Scientist: Which surface does this nanobody cover? Its target is a T9SS type A sorting domain-containing protein from Flavobacterium sp.

Target: SFTIDTKSNGSEYSLSIYNIDGKFITSKFEKTTDNLLQVNMEQYAEGIYFVVLFDKTNSKYNYLKIIKK

Starting nanobody: EVQLVESGGGLVQPGGSLRLSCAASGVTFDDSISGWFRQAPGKGREFVATHVRSGGSVRTNYADSVKGRFTISRDNAGNSVYLQMNSLRAEDTAVYYCLFDPDPGPTEPISWLYWGQGTQVTVSS

The predicted pose of the binder on its target:
């Protein structure tokens, strides 16, 4: 699992995760605290993934890279 | 500070072509990951293309919907990334965003990417 620290308190988020080949992987996550999102990546191959993170409260996009070893 | 500026968008008829540019400042594109995402009206942002340079090797990847029509590239100096869009269709209408990661290696398991303000592409007859 990976934990994303959004560094914002209480915002509502959605996300989409893509692999390096550009294929959609998942939009599932668990909000564990006001600013922490947990994404279970156990079933997916090792590699680089792109995350499109949307802050619904502030209508803002951010992008992350996840490296699964 | 890394800044990315997209340009080259515009209005074009179906079947036409456009070339988008993404100029980077504050960083070089040596070993790096660059990419393009797009957002159509009323939709979320979706993957378009990536350009990965690692150890002198280059790998490019495309979304199925653009494969064979779009080509991602970068200049030899490494400061700009391009997206050549041919045979454009109405469904390609979107704001296109450039993304950049200066560290393609596995130094941190999660890192935030740099991205630009976007450039509008409109395909309409």
């Amino acid at each position: 699992s990976f934990t994303i620290d959004t560094k914002s308190n209480g915002s509502e988020y959605s996300l989409s995760i893509y692999n390096i080949d550009g294929k959609f992987i998942t939009s599932k996550f668990e909000k564990t605290t006001d600013n922490l999102l947990q994404v279970n990546m156990e079933q997916y191959a090792e590699g680089i993934y792109f995350v499109v993170l949307f802050d619904k409260t502030n209508s803002k996009y951010n992008y992350l890279k996840i490296i699964k070893k | 500070e890394v800044q990315l500026v997209e340009s080259g968008g515009g209005l074009v008829q179906p079947g036409g072509s456009l070339r988008l540019s993404c100029a980077a400042s504050g960083v070089t594109f040596d070993d790096s990951i660059s990419g393009w995402f797009r957002q159509a009206p009323g939709k979320g942002r979706e993957f378009v293309a990536t350009h990965v340079r690692s150890g002198g090797s280059v790998r490019t990847n495309y979304a199925d919907s653009v494969k064979g029509r779009f080509t991602i590239s970068r200049d030899n100096a490494g400061n700009s990334v391009y997206l050549q869009m041919n045979s454009l269709r109405a469904e390609d209408t979107a704001v296109y965003y450039c993304l950049f990661d200066p560290d393609p290696g596995p130094t941190e398991p999660i890192s935030w990417l740099y991205w630009g303000q976007g450039t509008q592409v409109t395909v309409s007859s």

Colleague: Mostly a face of beta strands and a neighbouring loop, covered by framework and CDR residues, which are numbered sequentially here. The structures are computer models, and every binding effect is predicted from them, not measured.

Scientist: In CDR3, Ser111 makes a backbone hydrogen bond with target Lys65. Does serine 111 to threonine improve on the starting design?

Colleague: Yes, predicted binding improves, so this becomes the baseline. The bond persists, and the binder's Pro106 and Trp115 gain contacts. Threonine's branched side chain may favor the strand shape needed for backbone pairing.

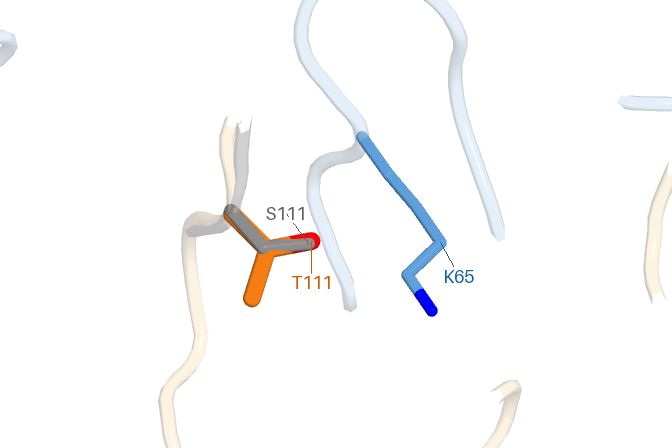
Serine 111 to threonine by Lys65, with the old side chain gray, the new one orange and target residues blue. Throughout, dashed lines are the polar contacts of just the one model drawn; the discussion ignores those that don't recur across predictions.

Scientist: Val52 in CDR2 rests against target Ile20. Does valine 52 to glycine compromise binding?

Colleague: No, it's a predicted improvement, and we keep it. Glycine makes no steady contact, but binder Phe47 reaches target Phe50, and binder Arg45 hydrogen-bonds to target Tyr18. The previous mutant's added contacts disappear, so the interface may be resettling.

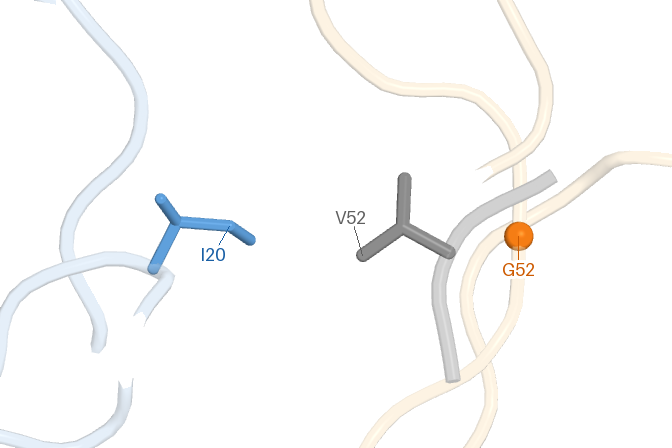
Valine 52 to glycine, with target Ile20.

Scientist: Glu108 only grazes target Ile67. How does glutamate 108 to leucine look?

Colleague: Unremarkable: predicted binding is about level, and the baseline stands. Leucine also just brushes Ile67, probably too lightly for its hydrophobicity to help.

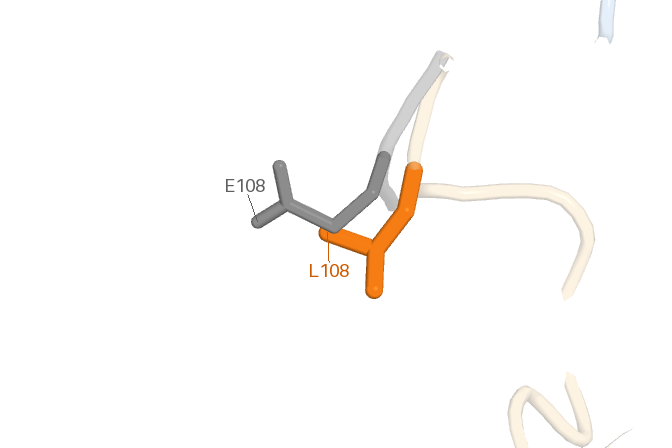
Glutamate 108 to leucine, with no target residue close enough to draw.

Scientist: Asp30 in CDR1 has no steady target contact. After aspartate 30 to arginine, is binding more or less avid?

Colleague: Less avid in the model, so aspartate stays. Arginine finds no partner either, leaving the decline unexplained.

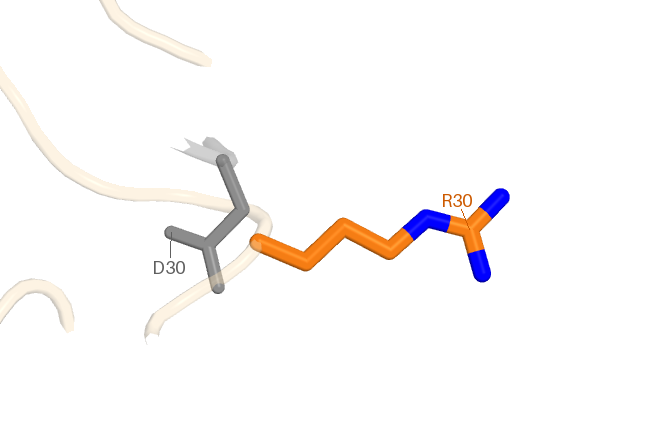
Aspartate 30 to arginine, with no target residue in range.

Scientist: Asp101 in CDR3 lies against target Lys65 and forms a salt bridge with it. Does aspartate 101 to alanine improve binding?

Colleague: No, predicted binding declines sharply, and the mutant has no reliable docked arrangement. Alanine cannot pair with lysine's positive charge, which suggests that this bridge anchors the loop.

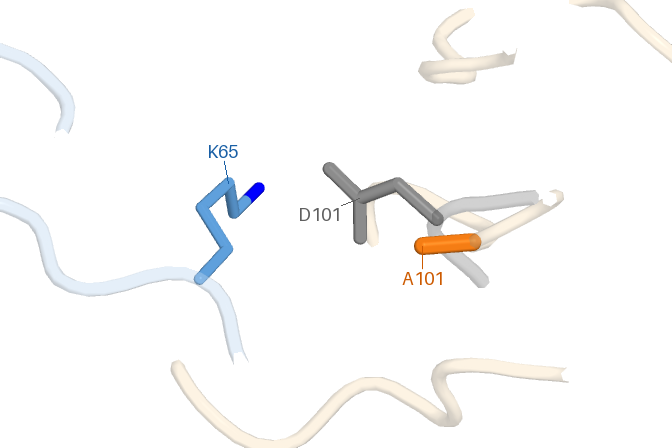
Aspartate 101 to alanine, overlaid on the earlier design's pose, with target Lys65.

Scientist: Trp112 in CDR3 nestles among target Ile4, Thr6, Leu53, Asn62 and Leu64. Does tryptophan 112 to arginine compromise binding?

Colleague: Yes, severely, by prediction. Arginine still touches Leu64 and hydrogen-bonds to target Asn62 and the Asp5 backbone. Those bonds apparently cannot replace a broad ring covering a largely hydrophobic patch.

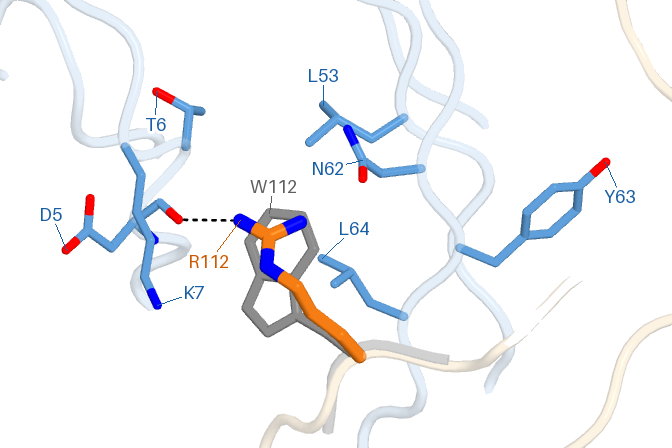
Tryptophan 112 to arginine, amid target Asp5, Thr6, Leu53, Asn62 and Leu64.

Scientist: Pro106 in CDR3 now skims target Ile67. How does proline 106 to leucine look?

Colleague: Promising: modelled binding improves, giving a new baseline. Leucine settles against target Ile48 and Ile67, and binder Asp103 gains a salt bridge to Lys65. The longer nonpolar side chain probably suits those isoleucines.

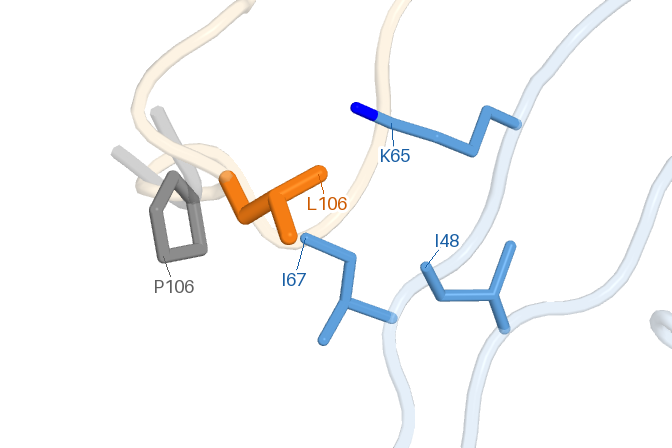
Proline 106 to leucine, near target Ile48, Lys65 and Ile67.

Scientist: Gly52 lacks a steady contact. Does glycine 52 to isoleucine make binding more or less avid?

Colleague: Apparently neither in the prediction, so glycine stays. Isoleucine reaches target Ile20, while binder Ser54 and Leu106 lose contacts, perhaps offsetting that. Since isoleucine is tolerated, bulk alone hardly explains why valine fared worse than glycine.

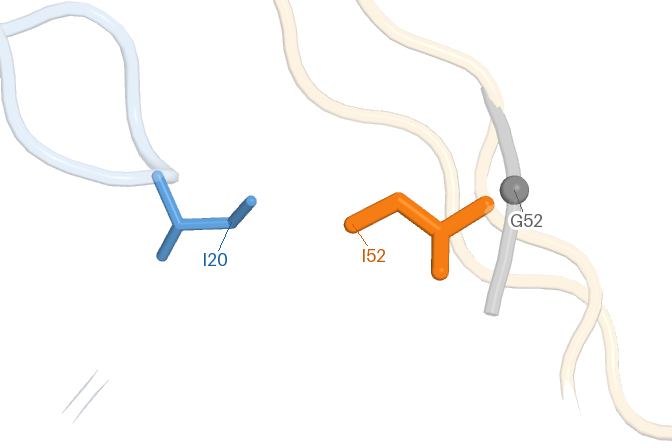
Glycine 52 to isoleucine, with target Ile20.

Scientist: Ile110 in CDR3 leans on target Phe2. Is binding better with isoleucine 110 to histidine?

Colleague: No, it's predicted to be far worse. Histidine trades Phe2 for target Ile66, and its polar ring is probably a poor match for this oily spot.

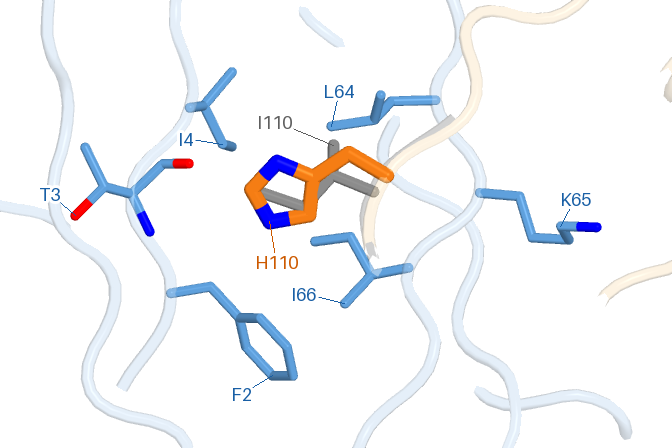
Isoleucine 110 to histidine, near target Phe2, Ile4 and Ile66.

Scientist: Back to Trp112 and its patch around target Ile4 and Leu53. Does tryptophan 112 to leucine compromise binding?

Colleague: Yes, computed binding weakens. Leucine holds target Asn62 and Leu64 but misses Ile4, Thr6 and Leu53. It costs less than arginine did, suggesting that both hydrophobicity and size matter.

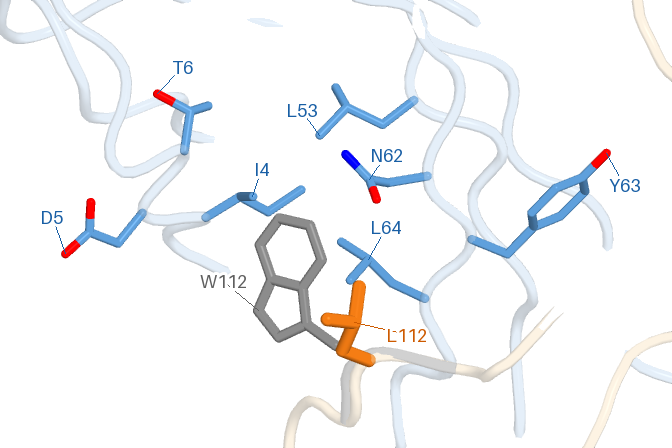
Tryptophan 112 to leucine, amid target Ile4, Thr6, Leu53, Asn62 and Leu64.

Scientist: Asp101 still bridges to target Lys65. How does aspartate 101 to glutamine look?

Colleague: Very poor: predicted binding deteriorates greatly, and the model cannot place the mutant with confidence. Glutamine is polar but neutral, so, together with alanine, it points to a need for negative charge.

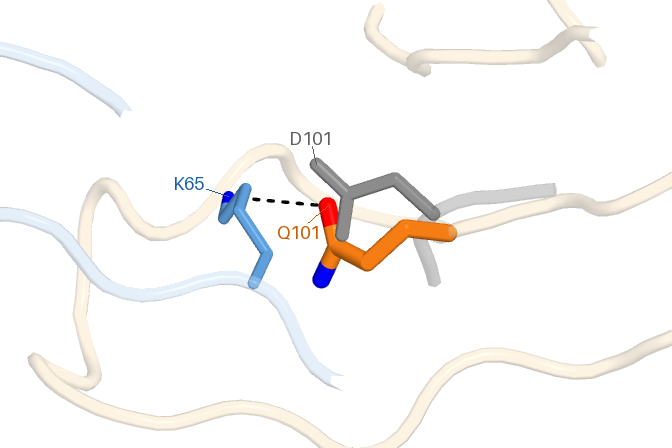
Aspartate 101 to glutamine, with target Lys65.

Scientist: Pro104 in CDR3 has no lasting target contact. Is binding more or less avid after proline 104 to lysine?

Colleague: More avid, the model suggests, and this becomes the baseline. Lysine has no steady partner either, so contacts don't explain the gain; altered loop flexibility is one possibility.

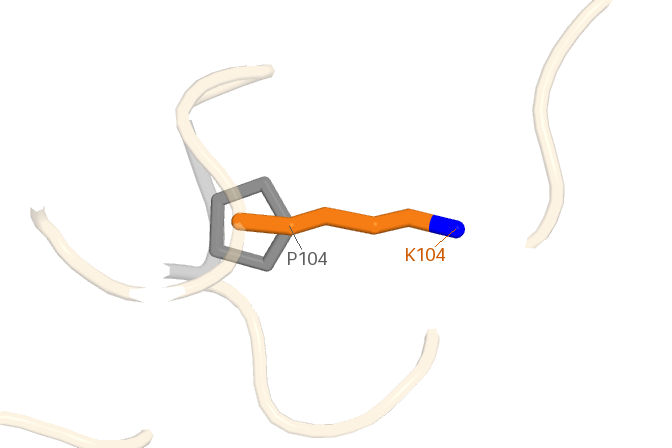
Proline 104 to lysine, with no target residue close enough to draw.

Scientist: Thr111 pairs its backbone with target Lys65. Does threonine 111 to glutamate improve binding?

Colleague: No, predicted binding falls steeply. The backbone bond survives, though binder Phe47 loses target Phe50. A long, charged side chain may fit this paired strand badly; a lysine nearby doesn't guarantee that an acid helps.

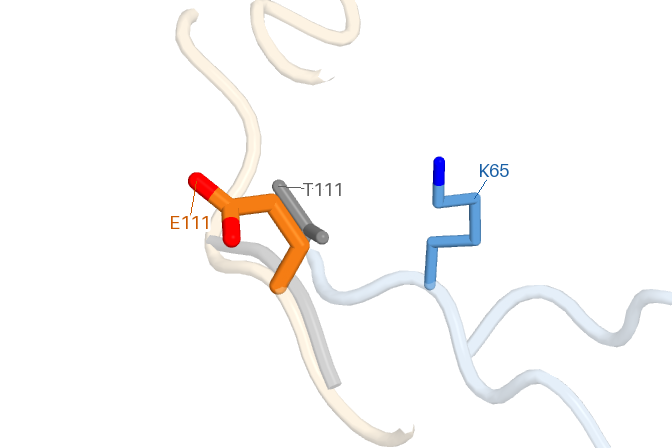
Threonine 111 to glutamate, with target Lys65.

Scientist: Leu99 in CDR3 sits against target Tyr63. Does leucine 99 to valine compromise binding?

Colleague: No, it roughly matches the baseline in the prediction, and leucine stays. Valine keeps the Tyr63 contact, so a smaller aliphatic group seems sufficient.

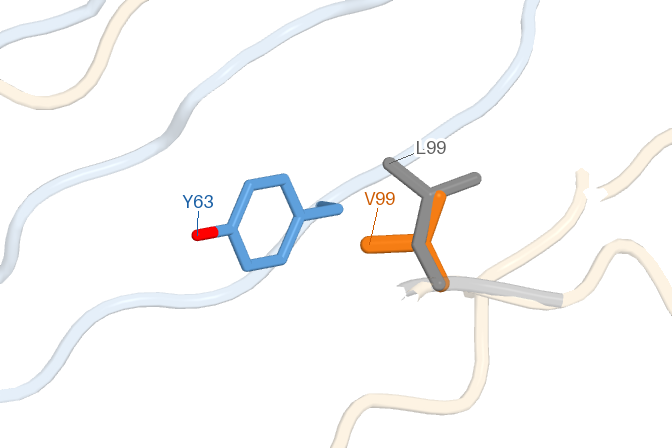
Leucine 99 to valine, with target Tyr63.

Scientist: With that same Tyr63 contact in play, how does leucine 99 to tyrosine look?

Colleague: Poor; modelled binding deteriorates. The new ring meets target Phe50 instead of Tyr63, perhaps because it is too large for leucine's space.

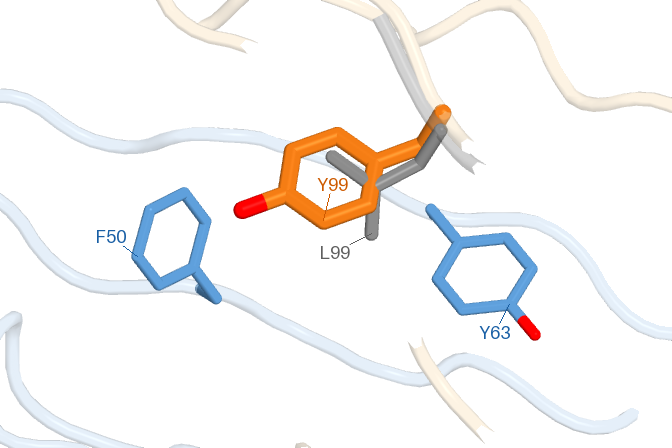
Leucine 99 to tyrosine, with target Phe50 and Tyr63.

Scientist: Trp112 covers the same patch now that the baseline has Lys104. Does tryptophan 112 to leucine bind more or less avidly in this setting?

Colleague: Less avidly again, by prediction. Leucine once more reaches only target Asn62 and Leu64, reinforcing the case for a large ring.

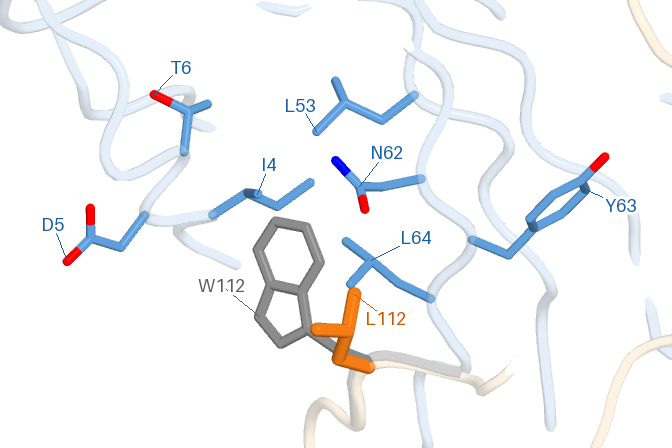
Tryptophan 112 to leucine, with target Ile4, Thr6, Leu53, Asn62 and Leu64.

Scientist: Leu99 still touches target Tyr63. Does leucine 99 to serine improve binding?

Colleague: No, predicted binding drops heavily, and no dependable placement emerges. Serine is presumably too small and polar to supply the packing that leucine and valine offer.

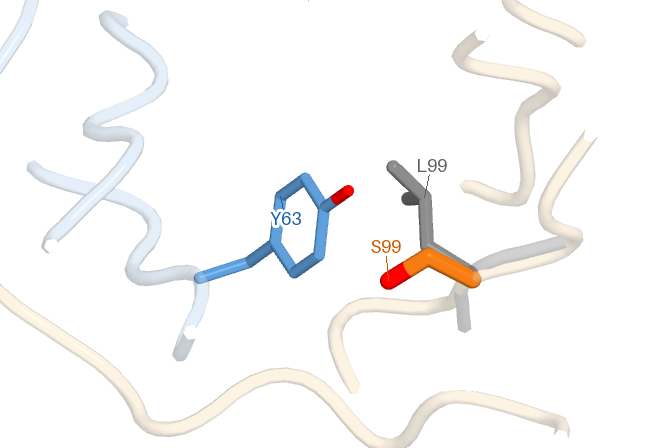
Leucine 99 to serine, overlaid on the earlier design's pose, with target Tyr63.

Scientist: Asp103 in CDR3 also forms a salt bridge with target Lys65. Does aspartate 103 to tyrosine compromise binding?

Colleague: Yes, the predicted loss is large. Tyrosine scarcely reaches Lys65, and losing the charge pairing is the likely cause.

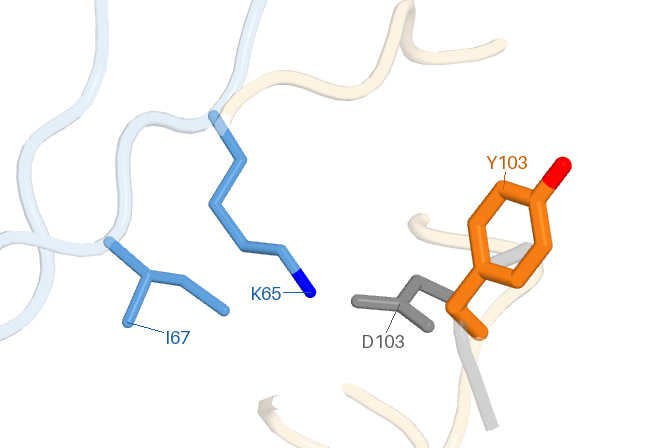
Aspartate 103 to tyrosine, near target Lys65 and Ile67.

Scientist: Which design comes out best overall?

Colleague: The one combining serine 111 to threonine, valine 52 to glycine, proline 106 to leucine and proline 104 to lysine. It is predicted to bind far better than the start, with a confidently modelled interface.

Final nanobody: EVQLVESGGGLVQPGGSLRLSCAASGVTFDDSISGWFRQAPGKGREFVATHGRSGGSVRTNYADSVKGRFTISRDNAGNSVYLQMNSLRAEDTAVYYCLFDPDKGLTEPITWLYWGQGTQVTVSS

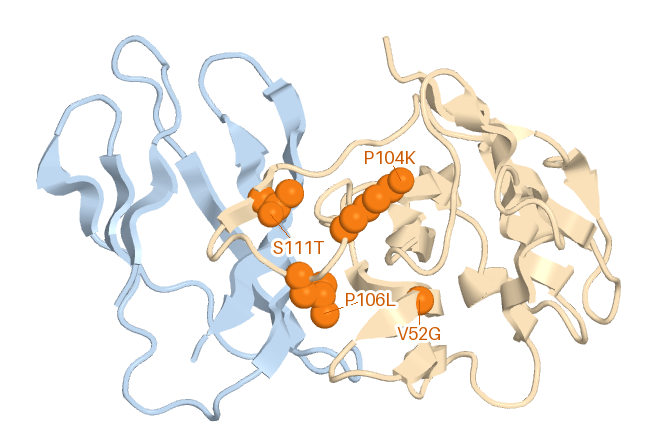
The final complex, with the target pale blue, the binder pale orange and side chains that differ from the start as orange spheres.

Scientist: So what does this target want from a binder?

Colleague: The predictions favor a CDR3 that pairs its backbone with target Tyr63, Lys65 and Ile67, with threonine at binder position 111 and aspartates at 101 and 103 meeting Lys65. They favor nonpolar packing too: tryptophan at 112 over target Ile4, Leu53 and Leu64, isoleucine at 110 on Phe2, leucine at 106 by Ile48, and leucine or valine at 99 on Tyr63. The framework's Phe37, Arg45 and Phe47 cover the target around Tyr18, though they go untested.

Glycine or isoleucine at 52 and lysine at 104 are favored for less clear reasons. The models argue against neutralizing either aspartate, shrinking Trp112, putting polar side chains at 99, 110 or 112, and introducing glutamate at 111 or arginine at 30.